Researcher: An arginine on a short helix is the most distinctive residue of this site on our target, the molybdopterin synthase sulfur carrier subunit from Bacteria candidate phyla.

The target sequence is: MNVNVYIPTPFRRATNNKDVVSLDAPDVRGLLDGLEARFEGLRGLVRNEQGEVHHHVNIYVNSEAIESLAGLATSLKDGDEVSIIPALAGGGPALAGGGTPSTRN

The starting minibinder, of 84 residues, is: MELPYEVLAEYRNPDGEVVASVLVGREGQVGTFVNGFPVLPSVNVRRLSRRERRRLRRRLYRLLRRNGVPRRAARRMARAAFPV

Computed backbone of the complex, before any changes:
Amino acid sequence: MNVNVYIPTPFRRATNNKDVVSLDAPDVRGLLDGLEARFEGLRGLVRNEQGEVHHHVNIYVNSEAIESLAGLATSLKDGDEVSIIPALAGGGPALAGGGTPSTRN
Amino acid sequence: MELPYEVLAEYRNPDGEVVASVLVGREGQVGTFVNGFPVLPSVNVRRLSRRERRRLRRRLYRLLRRNGVPRRAARRMARAAFPV
């Protein structure tokens, strides 16, 4: 599935200043694997050595946090928008005026 | 998509690469990053005393300088993150 991935400002050195990257992946885990393969500098920025997403990083699929979906196993569709967003304390996944308060930021 | 943060300040090296950035969330949370990693715990600046903001400003300035951010940019970024 071809998707667009938003790259947050702190990570753009690793993506040659790109703010959006397009790639094919069946799920979020495959998406992150593909990103790290294309951009070696991203390795370790989103996920730790155990393959877990850093708790200072949030991932959204179409404005919904993956914790509310299937996590890294969340399936992707053509045209999905995936966002990699720094987790600021108390700033949760309050996207597009409809966000739910979160205790995990 | 609407982002849950704004960029308050960034430093780009001469090659145009983002080396350091300061982000602020909608509720006033400040995140500070060098080479993609947070260098201080994110904090809500609105809940800090003037003394605490001054301390974090100095600490961030030193961290930025250690990571190659020029003096003027490091001062600007630290002041943006922790106004006193």

How do they meet?

Modeller: The structures here are models, so every effect on binding is a prediction rather than a measurement. Binder loops meet that arginine, target Arg13, while binder strands cover target Pro10 and Pro86. Each design changes the binder and is compared with the parent sequence, the best so far.

Researcher: Take glutamate 6 to arginine with serine 21 to threonine. Both are on strands: Glu6 has no lasting target contact, and Ser21 grazes target Thr9 and Pro10.

Modeller: The pair is predicted to improve binding and becomes the parent sequence. Thr21 packs against Thr9 and Pro10, probably helped by its extra methyl, although binder Tyr5 loses a hydrogen bond to target Tyr6. Arg6 makes no steady contact, but could contribute indirectly.

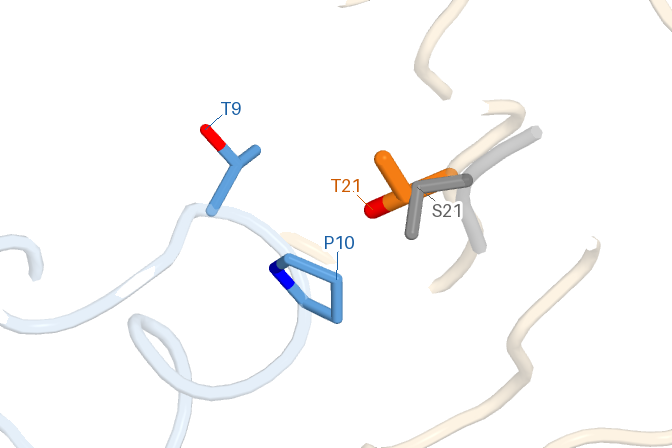
Serine 21 to threonine beside target Thr9 and Pro10, with the old side chain gray, the new one orange and target residues blue. In every panel, a dashed line is a polar contact in that particular model; the text follows the consensus of the predictions, so the two can differ.

Researcher: What about glutamate 17 to tyrosine with valine 18 to alanine? In this loop, Glu17 forms a salt bridge with target Arg13, and Val18 brushes target Thr9, Arg13 and Asn17.

Modeller: Predicted affinity decreases. Tyr17 lies against target Arg13, Asn16 and Asn17, while Ala18 hardly reaches the target. The added packing may not repay the lost charge pairing.

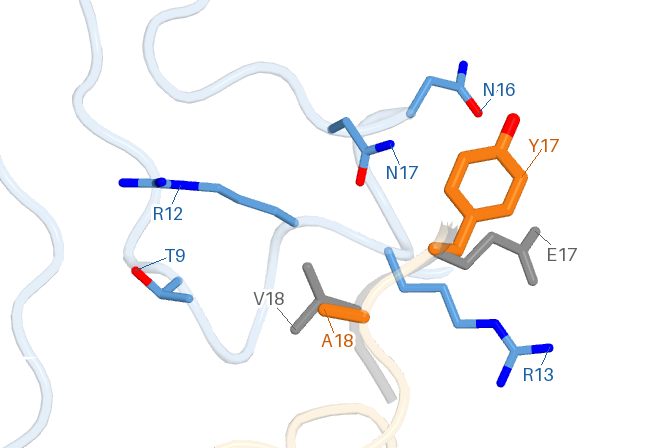
Glutamate 17 to tyrosine and valine 18 to alanine, with target Arg13, Asn16 and Asn17.

Researcher: And leucine 23 to methionine with glycine 36 to isoleucine? Leu23, on the second strand, covers target Pro10 and Pro86; Gly36, in a loop, hydrogen-bonds to Pro10 backbone to backbone.

Modeller: This scores far below the parent sequence, and no reliable binding arrangement emerges. A branched side chain may not fit where glycine comes so close, though methionine could share the blame.

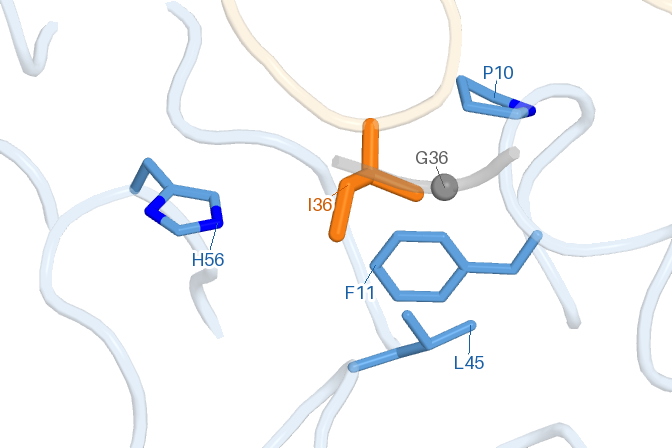
Glycine 36 to isoleucine, with target Pro10, Phe11, Leu45 and His56.

Researcher: Phe33, on the third strand, also covers those prolines, and loop residue Pro38 rests on target His56. What of phenylalanine 33 to leucine with proline 38 to arginine?

Modeller: They are predicted to impair binding severely, leaving the binder's placement uncertain. Losing a flat ring against the prolines could matter, as could loosening the loop.

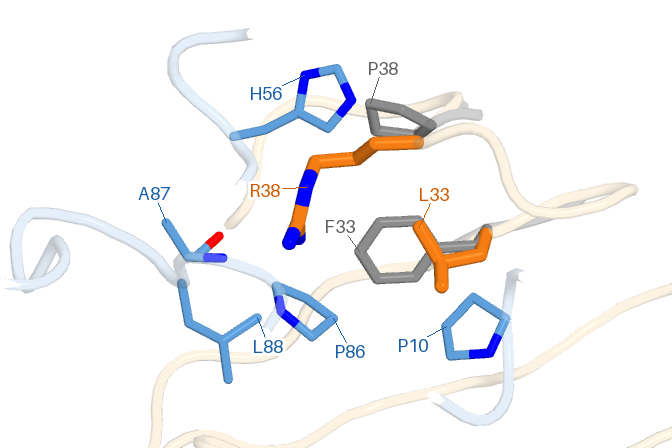
Phenylalanine 33 to leucine and proline 38 to arginine, laid onto the parent's pose near target Pro10, His56 and Pro86.

Researcher: Suppose that proline-facing ring changes alone, phenylalanine 33 to tyrosine.

Modeller: That is predicted to be beneficial, and it joins the parent sequence. Tyr33 keeps the contact with target Pro10 but not Pro86. Aromatic rings generally stack well on proline, though the contacts don't explain the hydroxyl's advantage.

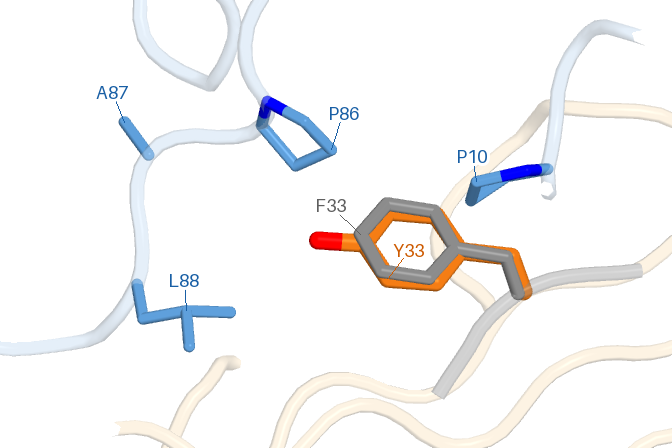
Phenylalanine 33 to tyrosine, with target Pro10 and Pro86.

Researcher: Consider glutamate 10 to aspartate with phenylalanine 37 to leucine. Glu10, on the first strand, skims target Thr9; loop residue Phe37 leans on target Gly44 and Leu45.

Modeller: Predicted affinity increases, so both are carried forward. Asp10 still only skims Thr9, and Leu37 packs on Leu45 alone. Two leucines make a reasonable hydrophobic match, but the contacts don't reveal which change helps.

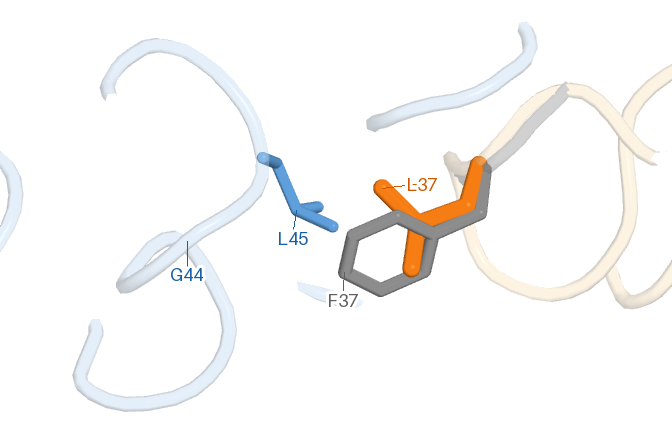
Phenylalanine 37 to leucine, with target Gly44 and Leu45.

Researcher: How about valine 18 to leucine with glycine 36 to alanine? Val18 lightly touches the target around Arg13, and Gly36 bonds to target Pro10.

Modeller: Predicted affinity decreases sharply. Ala36 meets target Phe11 and Leu45 but loses the backbone bond. Leu18 gains packing on target Thr9 and a backbone hydrogen bond to Arg13, while binder Gly16 and Thr21 lose contacts. Even a methyl at 36 may displace the binder, though Leu18 could too.

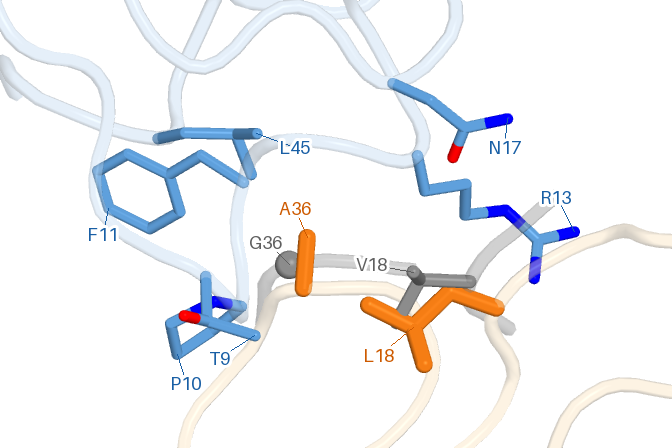
Glycine 36 to alanine and valine 18 to leucine, with target Thr9, Pro10, Phe11, Arg13 and Leu45.

Researcher: Loop residue Asn35 hydrogen-bonds to target Arg13. What happens with asparagine 35 to lysine?

Modeller: It is predicted to be strongly deleterious, with no dependable model of the complex. Lysine probably fails to replace the amide as a hydrogen-bond acceptor and brings positive charge beside the arginine.

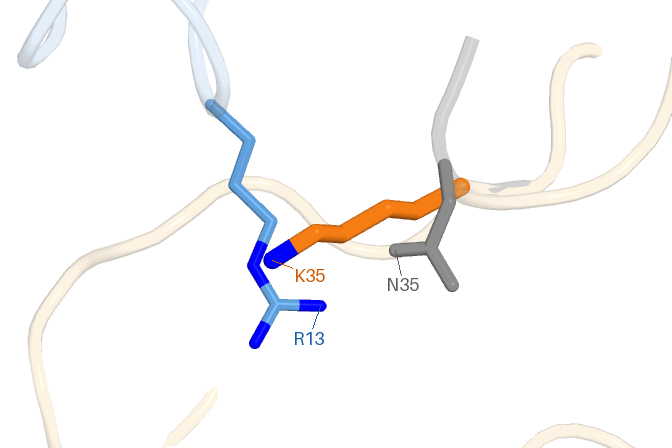
Asparagine 35 to lysine, laid onto the parent's pose beside target Arg13.

Researcher: And threonine 21 to lysine with tyrosine 33 to isoleucine? Both old residues pack on target Pro10, and Thr21 also on Thr9.

Modeller: The design scores far below the parent sequence and cannot be placed with confidence. Replacing a compact side chain with a long charged one while removing the ring may spoil the fit around Pro10.

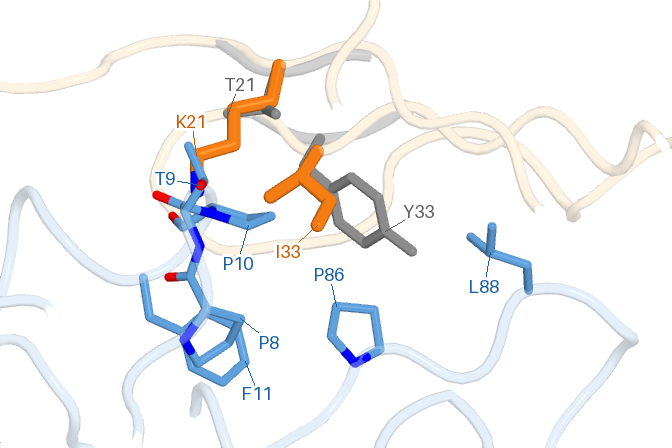
Threonine 21 to lysine and tyrosine 33 to isoleucine, laid onto the parent's pose near target Thr9 and Pro10.

Researcher: What does glutamate 17 to arginine do alone, at the salt bridge with target Arg13?

Modeller: It is predicted to impair binding greatly. Arg17 still lies against Arg13, but the bridge is gone. Swapping attraction for repulsion is the likely cause.

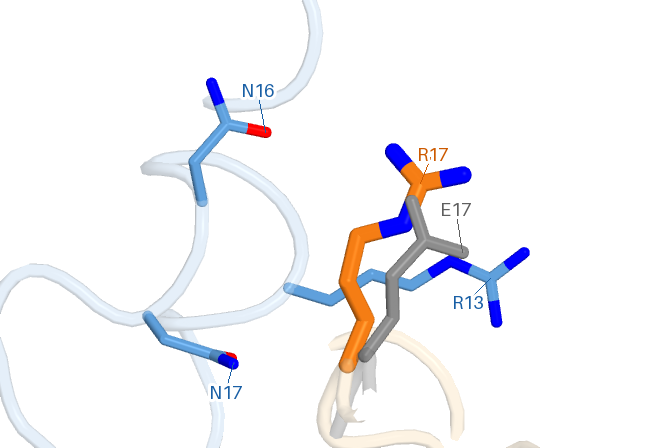
Glutamate 17 to arginine, with target Arg13, Asn16 and Asn17.

Researcher: Take tyrosine 33 to phenylalanine with leucine 37 to phenylalanine, where the old residues touch target Pro10 and Leu45 respectively.

Modeller: This scores below the parent sequence. The restored phenylalanines regain target Pro86 and Gly44, and binder Gln29 reaches target Ala89, so more contact need not help. Giving up Tyr33, favorable on its own, may account for the decline.

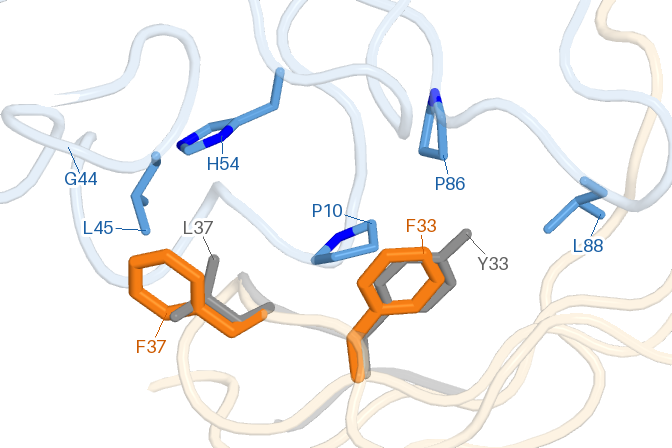
Tyrosine 33 and leucine 37 each changed to phenylalanine, with target Pro10, Gly44, Leu45 and Pro86.

Researcher: What if the contact with target Leu45 changes through leucine 37 to arginine?

Modeller: That is predicted to be neutral, and the parent sequence stays. Arg37 packs on Leu45 and hydrogen-bonds to the backbone of target Gly44. Its long hydrocarbon stem may stand in for leucine.

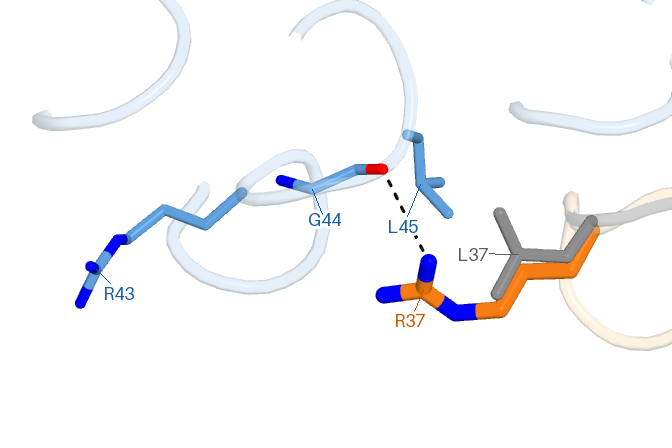
Leucine 37 to arginine, with target Arg43, Gly44 and Leu45.

Researcher: On the second strand, Leu23 now touches target Pro10, Pro86 and Leu88, and Gly25 grazes Leu88. What about leucine 23 to phenylalanine with glycine 25 to glutamine?

Modeller: Predicted affinity decreases steeply. Phe23 keeps those partners, and Gln25 packs on Leu88 and hydrogen-bonds to the Pro86 backbone. However, binder Gly36 loses its bond to Pro10, suggesting the added bulk shifts the binder.

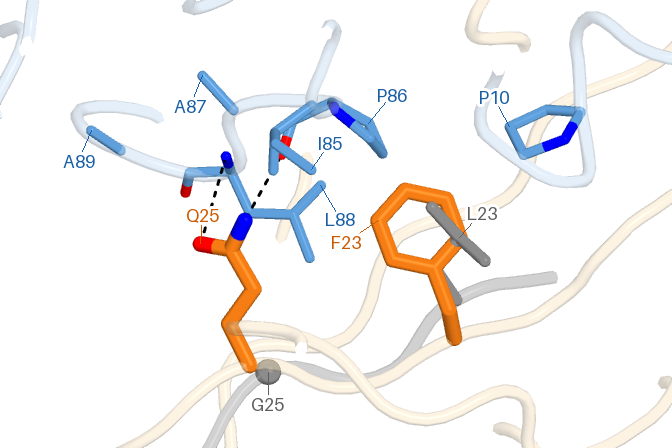
Leucine 23 to phenylalanine and glycine 25 to glutamine, with target Pro10, Pro86 and Leu88.

Researcher: And arginine 12 to histidine with glutamate 17 to arginine? Binder Arg12, on the first strand, brushes target Asn17, while Glu17 pairs with target Arg13.

Modeller: Together they are predicted to be highly deleterious. Neither new residue holds a steady contact, and binder Gly16 loses its backbone bond to target Asn17. The charge reversal could suffice, given its effect alone.

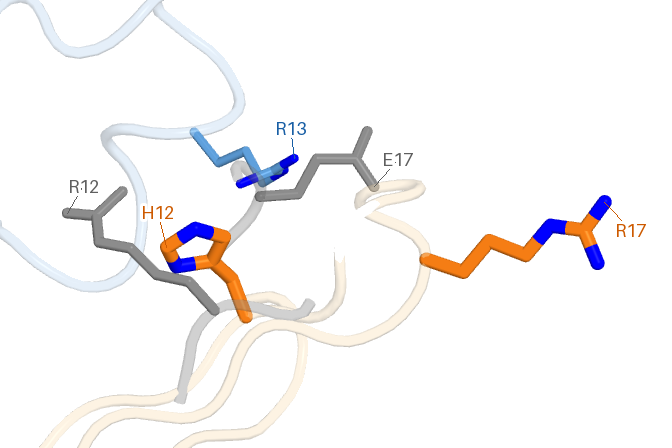
Glutamate 17 to arginine and arginine 12 to histidine, with the old binder laid onto the new pose near target Arg13.

Researcher: Gly31, on the third strand, only just reaches target Leu88. How does glycine 31 to tyrosine fare?

Modeller: It scores far below the parent sequence. Tyr31 packs against target Ala87 and Leu88 and hydrogen-bonds to their backbone, but binder Gln29 loses Leu88. The ring may force that target loop into a less favorable position.

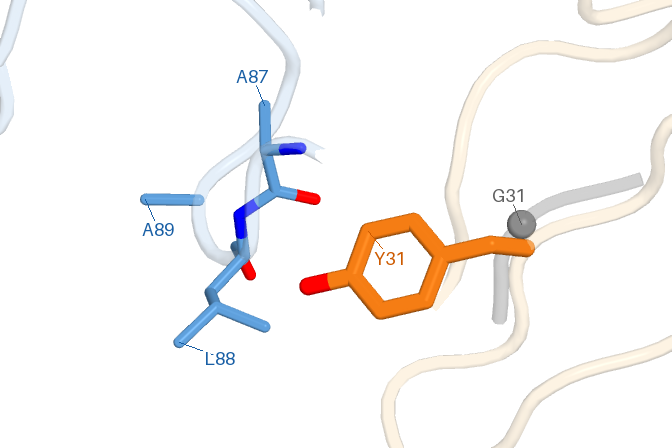
Glycine 31 to tyrosine, with target Ala87, Leu88 and Ala89.

Researcher: Consider asparagine 13 to glutamate with proline 38 to alanine. Both are in loops, binder Asn13 skimming target Arg13 and Pro38 resting on target His56.

Modeller: These are predicted to impair binding substantially. Glu13 gains a salt bridge with Arg13, while Ala38 scarcely reaches His56. The lost packing may outweigh the bridge, but neither change appears alone.

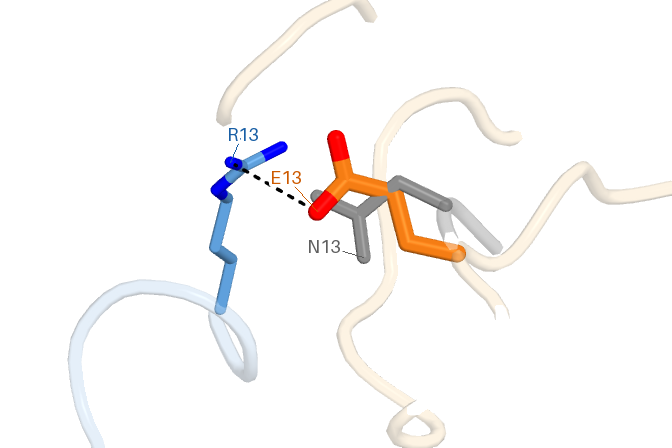
Asparagine 13 to glutamate, with target Arg13.

Researcher: What of leucine 3 to valine with arginine 47 to phenylalanine, also in loops? Leu3 lies against target Tyr6, and Arg47 has no stable partner on the target.

Modeller: Predicted affinity decreases. The shorter Val3 only brushes Tyr6, and Phe47 meets target Gly91, Gly92 and Pro93. That glycine-rich tail is probably flexible and may offer little compensation.

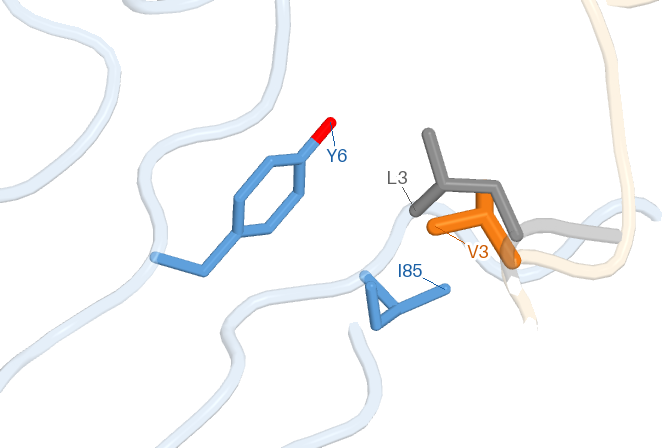
Leucine 3 to valine, with target Tyr6 and Ile85.

Researcher: And glutamate 17 to glutamine with glycine 36 to proline, at the bridge to target Arg13 and the backbone bond to target Pro10?

Modeller: The pair is predicted to be severely deleterious. Uncharged Gln17 hardly touches Arg13. Pro36 meets target Phe11 and Leu45 but has no backbone NH to donate, and binder Thr21 comes away from target Thr9 and Pro10. Either lost bond could be responsible.

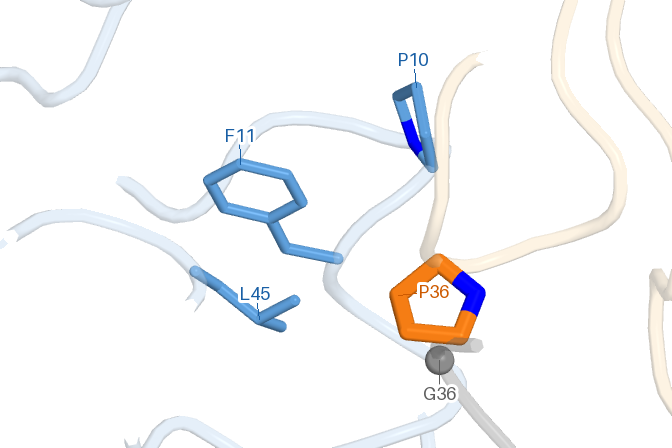
Glycine 36 to proline, with target Pro10, Phe11 and Leu45.

Researcher: How about leucine 37 to tyrosine with proline 38 to valine? The old residues sit against target Leu45 and His56.

Modeller: It scores about level with the parent sequence, which is retained. Tyr37 still covers Leu45, and Val38 covers His56. Preserving that packing may be enough, although opposing effects could cancel.

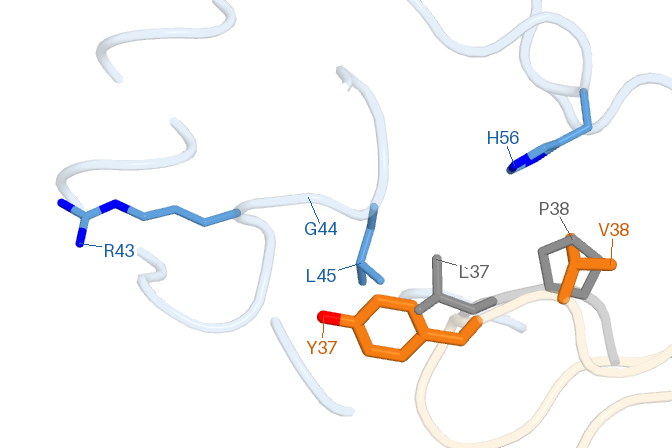
Leucine 37 to tyrosine and proline 38 to valine, with target Gly44, Leu45 and His56.

Researcher: Which design is best overall?

Modeller: The one combining glutamate 6 to arginine, glutamate 10 to aspartate, serine 21 to threonine, phenylalanine 33 to tyrosine and phenylalanine 37 to leucine. It scores far above the start, and its interface is predicted with confidence.

Its sequence is: MELPYRVLADYRNPDGEVVATVLVGREGQVGTYVNGLPVLPSVNVRRLSRRERRRLRRRLYRLLRRNGVPRRAARRMARAAFPV

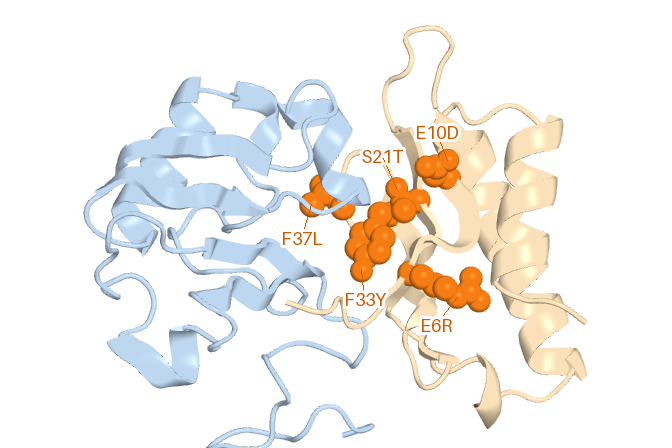
The whole final complex, with the target pale blue, the binder pale orange and side chains that differ from the start as orange spheres.

Researcher: So what does this target want from a binder?

Modeller: At target Arg13, the predictions favor glutamate at binder position 17 and asparagine at 35; a positive charge at either is strongly disfavored. Around target Pro10, they favor tyrosine at 33, along with threonine at 21, leucine at 23 and glycine at 36 for its close backbone bond, though the evidence for those three comes from paired changes.

Binder position 37 accepts varied side chains that reach target Leu45. Proline or valine at 38 appears to suit target His56, as leucine at 3 suits target Tyr6. The predictions argue against bulk at 31, and probably at 25 and 36, and against gaining new contacts at the expense of those around target Pro10 and Arg13.